# Editing a minibinder for an Enterococcus ABC-three component protein

The target is ABC-three component system middle component 2, from Enterococcus.

Target sequence: MKTKPFNSNTEISLRILLTLLCNQSNTNLTTDRIAILDFVTIYSREFGISENSLHGDNDFSFTEYATRRKQINENIKQLVLKRLIKISATDNGFTYSITEAGKKVAKSLSSEYAKQYLYYANLAKEYVQNKSETDIARLIAEESARALRRR

Starting binder: SDDKEGVKEALEYIKNANFSPLRKKIASNLNEEYLKEIGKGVKEIKTTDKKERKKQIRKVVNEVLIKAYLESDDDQ

Computed backbone of the complex, before any changes:
């Protein structure tokens, strides 16, 4: 079966929870950082951190990143309202962390996709932790340009 | 509310804080209802310690800014 990214609000919300579960030690998770982590998780092969990616043969594009980033912001607000994640006001802007209720939801996810997501999310965490948001935005743009040339 | 000095301090914090661009935008656009929430929160502060009182005023302000952000269409 061809693995297309599923990007319903429910799916994006669950991926945000899994990302925050993997990154509990990071106290500076802005919306941009969360979006970057999710994107690198999904396209880990394209970033050279694994031999496979969750989203297989799907095209990688900067347009998809921008659309995904907007969806993530909307779902983050919903997750805060549901008390599954917590928002904090910091000098770096608003940052997010998972609550105990959010952890229960994330840990209850037993699907093969959720298990695979966590595997790639841990690789993405290590890849992203030493890079600025500017560095990652540049890498996303470079990978998007590379993907367009391959079409 | 008799706590005019506390509300003034909250407004000075908003004016002078090194906020991110998003938080500055939200703060500059606070409507009357959000400003009333700030006043209510400041009125409920009970400490007389100057340092702790300042900290609690800042907390009230930031909680209202978060609420305004969550209720808005704004994006970080």
């Amino acid at each position: 079966m061809k693995t297309k990214p599923f990007n319903s609000n429910t799916e994006i919300s669950l991926r945000i929870l899994l990302t925050l579960l993997c990154n509990q030690s990071n106290t500076n998770l802005t919306t941009d950082r969360i979006a970057i982590l999710d994107f690198v998780t999904i396209y880990s092969r394209e970033f050279g951190i694994s031999e496979n990616s969750l989203h297989g043969d799907n095209d990688f594009s900067f347009t998809e990143y921008a659309t995904r980033r907007k969806q993530i912001n909307e779902n983050i607000k919903q997750l805060v309202l549901k008390r599954l994640i917590k928002i904090s006001a910091t000098d770096n802007g608003f940052t997010y962390s998972i609550t105990e209720a959010g952890k229960k939801v994330a840990k209850s996810l037993s699907s093969e996709y959720a298990k695979q997501y966590l595997y790639y999310a841990n690789l993405a965490k290590e890849y992203v932790q030493n890079k600025s948001e500017t560095d990652i935005a540049r890498l996303i743009a470079e990978e998007s340009a590379r993907a367009l040339r391959r079409r | 509310s008799d706590d005019k000095e506390g509300v003034k301090e909250a407004l000075e914090y908003i004016k002078n804080a090194n906020f991110s661009p998003l938080r500055k935008k939200i703060a500059s656009n606070l409507n009357e209802e959000y400003l009333k929430e700030i006043g209510k929160g400041v009125k409920e502060i009970k400490t007389t310690d100057k340092k702790e009182r300042k900290k609690q005023i800042r907390k009230v302000v930031n909680e209202v800014l978060i609420k305004a952000y969550l209720e808005s269409d704004d994006d970080q």

All structures and binding effects here are computed, not measured.

## Helix 4 and its neighbors

Is the binder's Tyr69Ala variant worth pursuing? No, it is predicted to bind far worse than the template, the best design so far. Tyr69, in helix 4, hydrogen-bonds to target Asn73 and packs against target Lys77, Ile87 and Phe94, while its backbone bonds to that lysine. Alanine yields no reliable placement, probably because a methyl group cannot fill the ring's space.

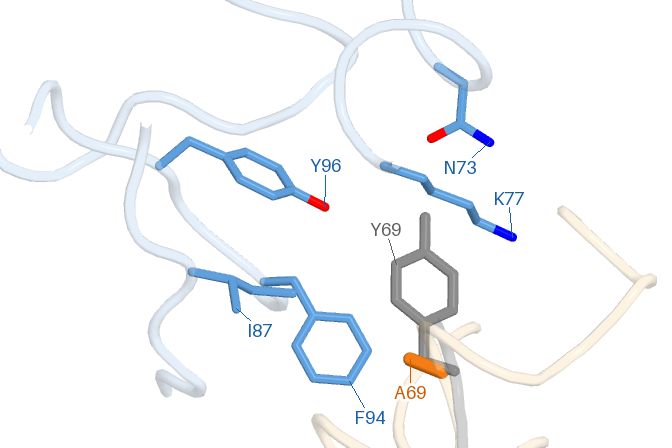
Tyr69Ala beside target Asn73, Lys77, Ile87 and Phe94, with the old side chain gray, the new one orange and target residues blue. These views use one predicted model apiece and draw its polar contacts as dashes; the text follows the consensus of the predictions, so the two can differ.

Tighter or looser binding after Leu70Asp? Much looser, the prediction says. Leu70, also in helix 4, rests on target Lys77 and Val80, and the variant's position is uncertain. Although lysine is positive, this spot seems to suit a greasy side chain better than a short acid.

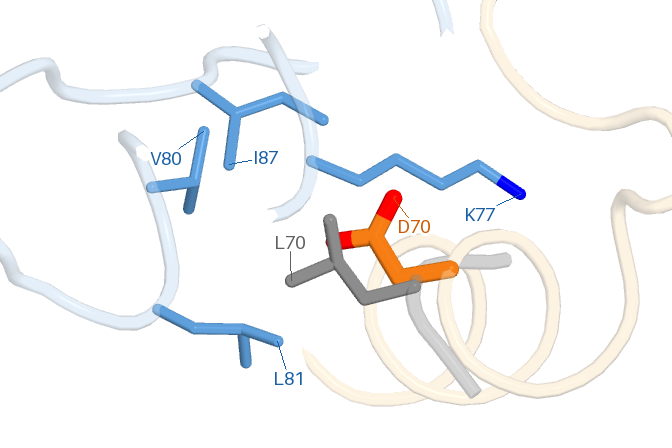
Leu70Asp laid onto the earlier design's pose, near target Lys77 and Val80.

Does Arg23Val with Gln76Arg strengthen, weaken or preserve binding? It weakens it greatly, by this estimate. Arg23, in helix 2, hydrogen-bonds to the backbone of target Thr90, which valine's side chain cannot do. Gln76, ending the binder's tail, bonds to target Thr31, Arg69 and Phe94. No convincing complex emerges, and either edit could be responsible.

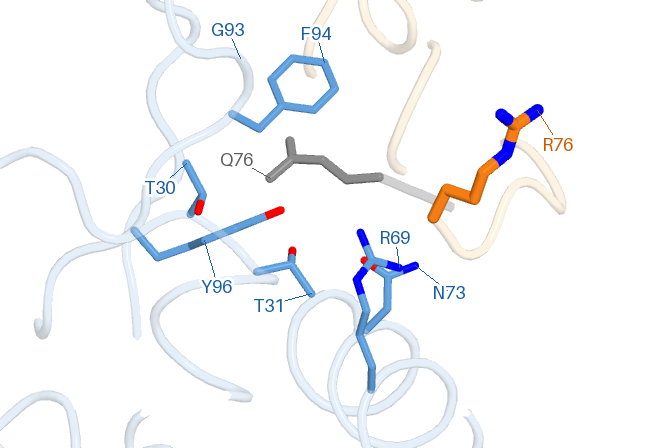
Gln76Arg near target Thr31, Arg69 and Phe94.

Is Ser20His with Tyr69Leu worth pursuing? No, predicted binding is far worse, with no dependable docking. The loop residue Ser20 only grazes target Asp91 and Gly93. Leucine keeps some of Tyr69's greasiness but lacks its flat ring and hydroxyl, a plausible cause that this step does not isolate.

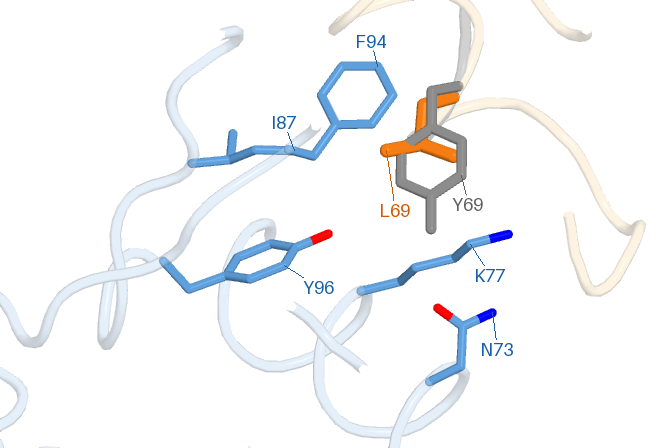
Tyr69Leu among target Asn73, Lys77, Ile87 and Phe94.

Does Tyr69Gln tighten or loosen binding? It is expected to loosen it, and the placement is unreliable. Glutamine could in principle bond to target Asn73, but polarity alone apparently cannot replace a ring against target Ile87 and Phe94. The starting design remains the template.

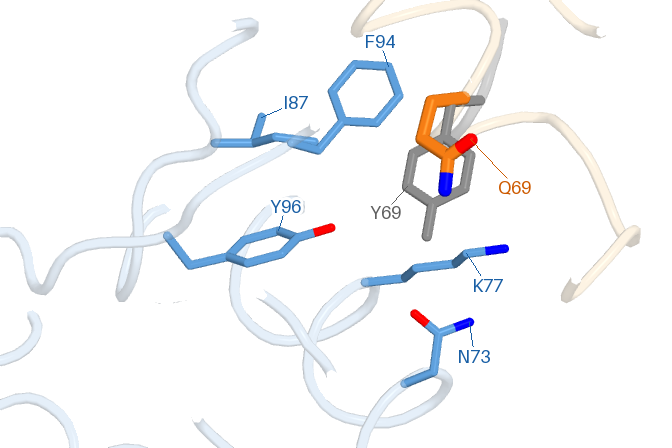
Tyr69Gln among target Asn73, Lys77, Ile87 and Phe94.

## Helix 2 and the target's loop

What is the best estimate for Arg23Gln alone? It strengthens predicted binding and becomes the template. Glutamine keeps the bond to target Thr90's backbone and adds packing on target Gly93 and Phe94. Binder Arg58 also gains a salt bridge to target Asp91, while binder Gln76 loses its bond to target Phe94's backbone. The shorter, neutral side chain may settle more closely against this loop.

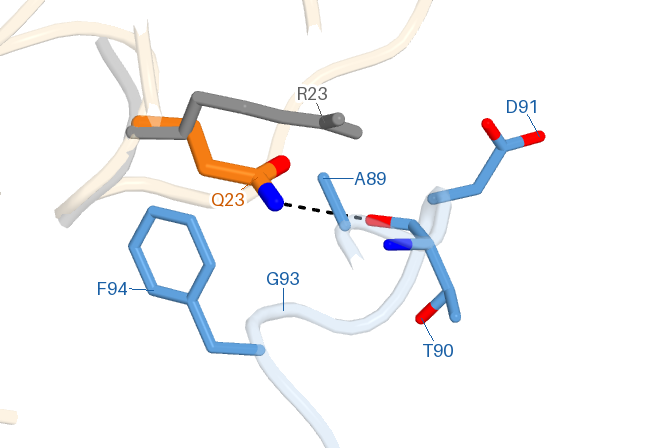
Arg23Gln beside target Thr90, Asp91, Gly93 and Phe94.

## Helix 4 and the tail

Is Tyr69Leu with Ser72Lys worth pursuing? No, it is modelled as binding far worse and finds no clear position. In the template, the backbone of Ser72 bonds to target Lys77. Another lysine here might repel that charge, but the missing Tyr69 ring could equally explain the result.

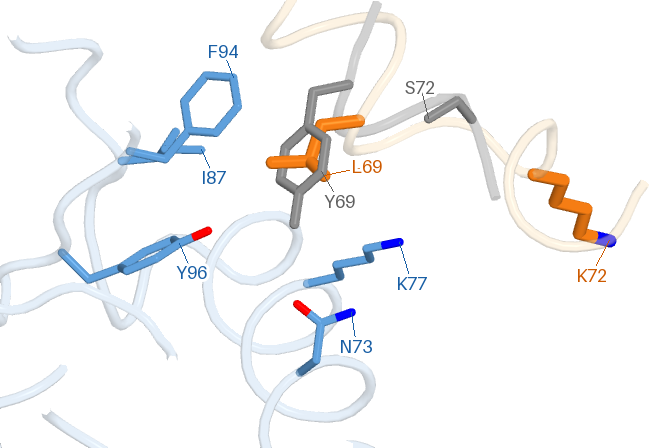
Tyr69Leu and Ser72Lys near target Asn73, Lys77, Ile87 and Phe94.

Tighter or looser after Tyr69Trp? Looser, as computed. Tryptophan keeps the contacts with target Lys77 and Ile87 but loses those with target Asn73 and Phe94. Nearby contacts shift too: binder Leu70 trades target Lys77 for Leu81, and the bond to that lysine from binder Asp74 disappears as Ser72 gains one. The larger ring seems to disturb the fit.

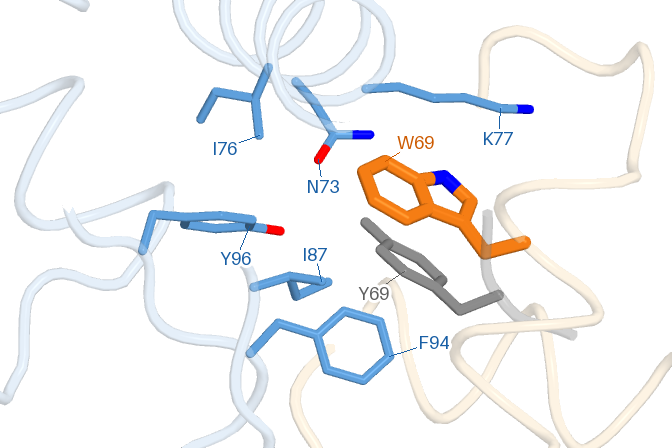
Tyr69Trp among target Asn73, Lys77, Ile87 and Phe94.

Does Asp74Ser strengthen, weaken or preserve binding? It weakens it, by this estimate. The backbone of Asp74 bonds to target Lys77, whereas serine merely brushes target Asn73 and Lys77. Binder Gln76 also loses its backbone bond to target Arg69, suggesting that the tail shifts.

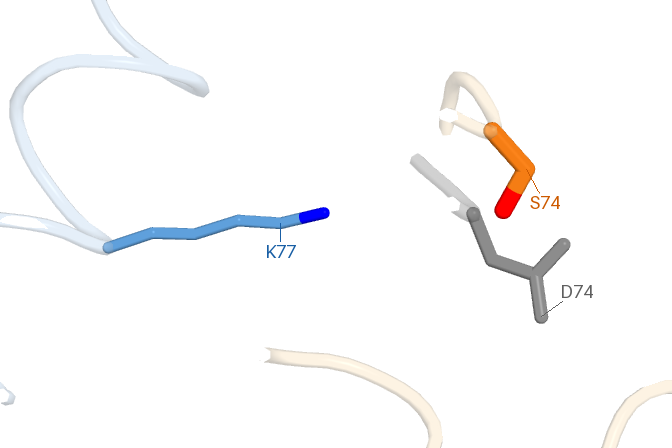
Asp74Ser beside target Lys77.

## Helices 2 and 4 and the binder's loops

Is Asn31Asp with Val64Ile worth pursuing? Not for binding, which is predicted to stay about the same. Neither loop position 31 nor helix 4 position 64 steadily touches the target, before or after. Binder Gln23 gains a bond to target Gly93's backbone without evident benefit, and the template stays.

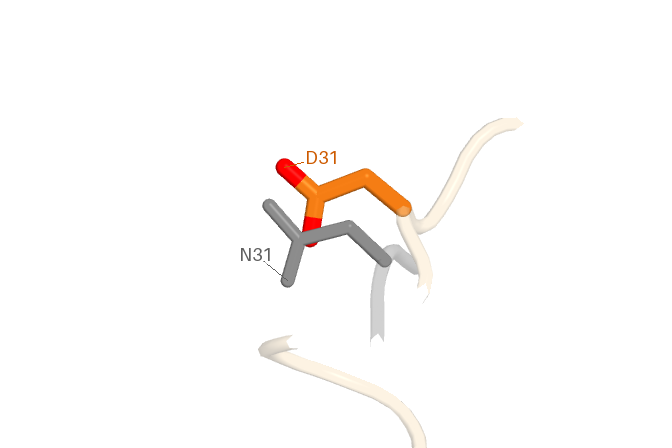
Asn31Asp, with no target residue close enough to be drawn.

Tighter or looser after Asn62Trp with Ile66Val? Much looser, in the prediction. Both sit in helix 4. Tryptophan spreads over target Ala89, Thr90 and Asp91 but gives up asparagine's bond to the Ala89 backbone. The smaller valine keeps target Ile87 and Phe94 but loses Ser88 and Ala89. Either change could spoil the fit along this target strand.

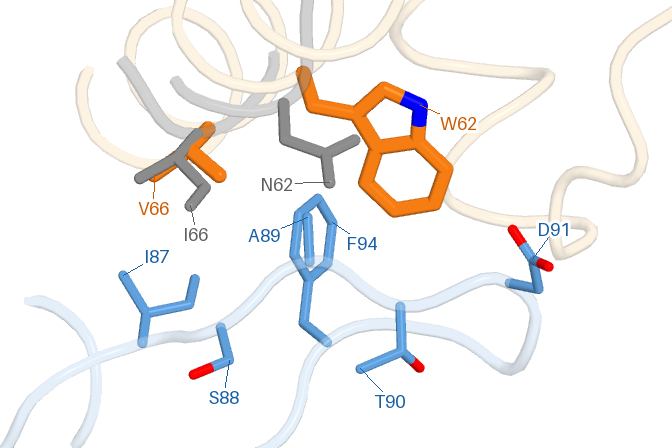
Asn62Trp and Ile66Val along target Ile87 to Asp91 and Phe94.

What is the best estimate for Gln23Arg with Ile66Val? Predicted binding weakens sharply, and no trustworthy complex forms. Arginine undoes the edit that added packing on target Gly93 and Phe94, while valine trims a side chain lying across the target's strands. The costs may compound, although Ile66Val is never tested alone.

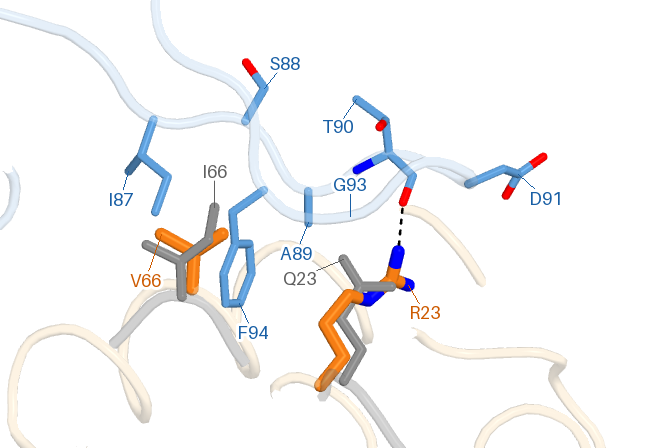
Gln23Arg and Ile66Val near target Ile87, Ala89, Thr90, Gly93 and Phe94.

Is Asn18Lys with Asp74Leu worth pursuing? Yes, it is predicted to bind better, and both edits enter the template. The loop residue Asn18 hardly reaches target Asp91, whereas lysine packs against it and brings a complementary charge. Leu74 keeps the backbone bond to target Lys77 that serine loses, so an acid seems unnecessary there. The credit cannot be divided.

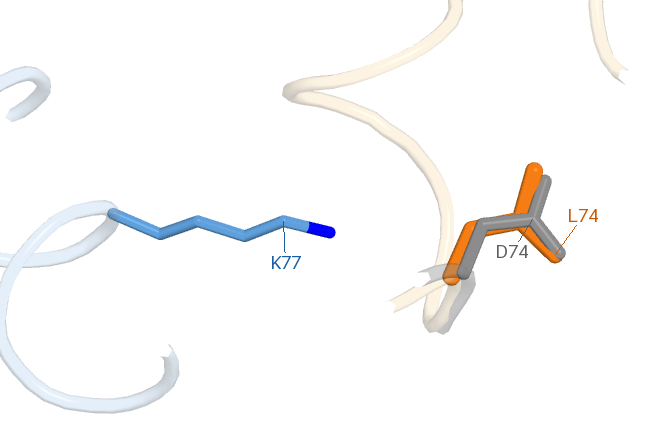
Asp74Leu beside target Lys77.

Tighter or looser after Lys18Glu with Ile66Phe? Far looser, as modelled, with the binder's position unresolved. Glutamate puts a like charge where lysine meets target Asp91, and phenylalanine may be too bulky for isoleucine's place against target Ile87 to Ala89 and Phe94. Both explanations are inferences.

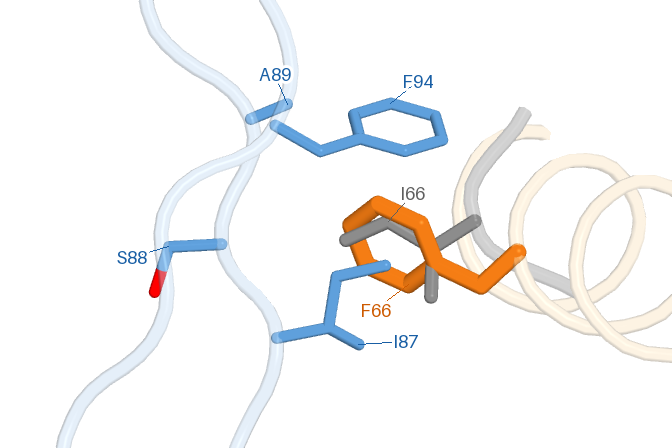
Ile66Phe against target Ile87, Ser88, Ala89 and Phe94.

Does Leu22Asn with Tyr69Phe strengthen, weaken or preserve binding? It weakens it, by this estimate. Leu22, in helix 2, packs on target Phe94, which the polar asparagine scarcely meets. Phe69 retains tyrosine's packing but has no hydroxyl for target Asn73. Either loss may matter, despite a new backbone bond from binder Gln76 to that asparagine.

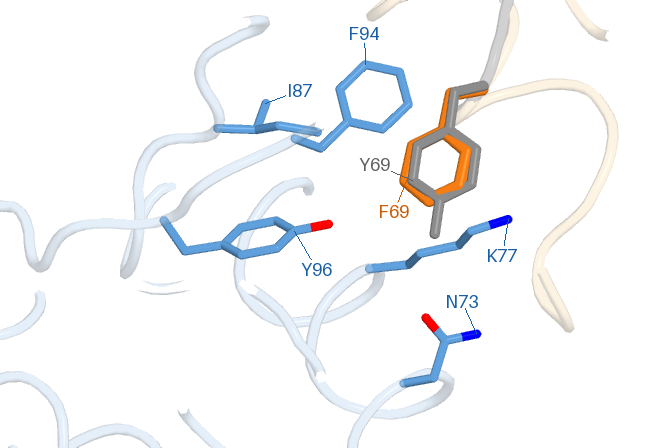
Tyr69Phe among target Asn73, Lys77, Ile87 and Phe94.

Is Phe19Tyr with Asn62Asp worth pursuing? Yes, predicted binding improves, and the pair is kept. Loop position 19 only skims target Asp91 with either ring, and position 62 packs on target Ala89 before and after. The contacts do not explain the gain.

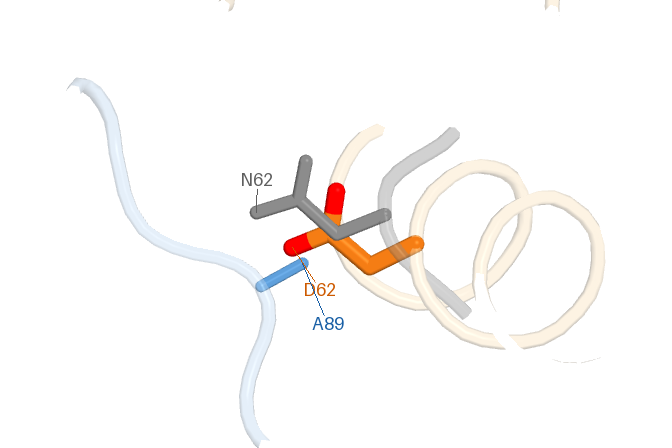
Asn62Asp beside target Ala89.

## The whole interface

The best design carries Asn18Lys, Phe19Tyr, Arg23Gln, Asn62Asp and Asp74Leu. It is predicted to bind far better than the starting design, with a confidently modelled interface.

Final binder: SDDKEGVKEALEYIKNAKYSPLQKKIASNLNEEYLKEIGKGVKEIKTTDKKERKKQIRKVVDEVLIKAYLESDLDQ

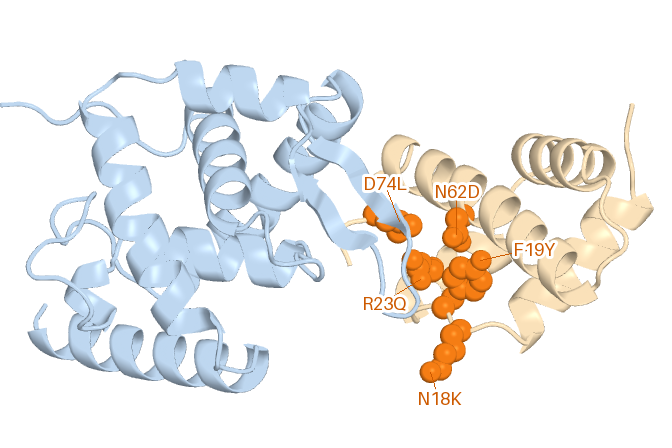
The final complex, with the target pale blue, the binder pale orange and side chains that differ from the start as orange spheres.

What does this target want from a binder? The predictions favor a hydrophobic center, with binder Leu22, Ile26, Ile66, Tyr69 and Leu70 covering target Val80, Ile87 and Phe94. Tyrosine suits position 69 best of those tried, probably because it combines ring packing with a bond to target Asn73.

Along the target's loop, they favor a neutral hydrogen-bonding glutamine at binder position 23, and the best design places positive Lys18 and Arg58 by target Asp91. In the binder's tail, the backbones of Ser72 and Leu74 bond to target Lys77, and Asp75 forms a salt bridge with target Arg69.

The predictions argue against replacing binder Tyr69, putting an acid at 70 or using serine at 74. Resizing Ile66, adding bulk at 62 and making 22 polar also look risky, though each is tried only alongside another edit.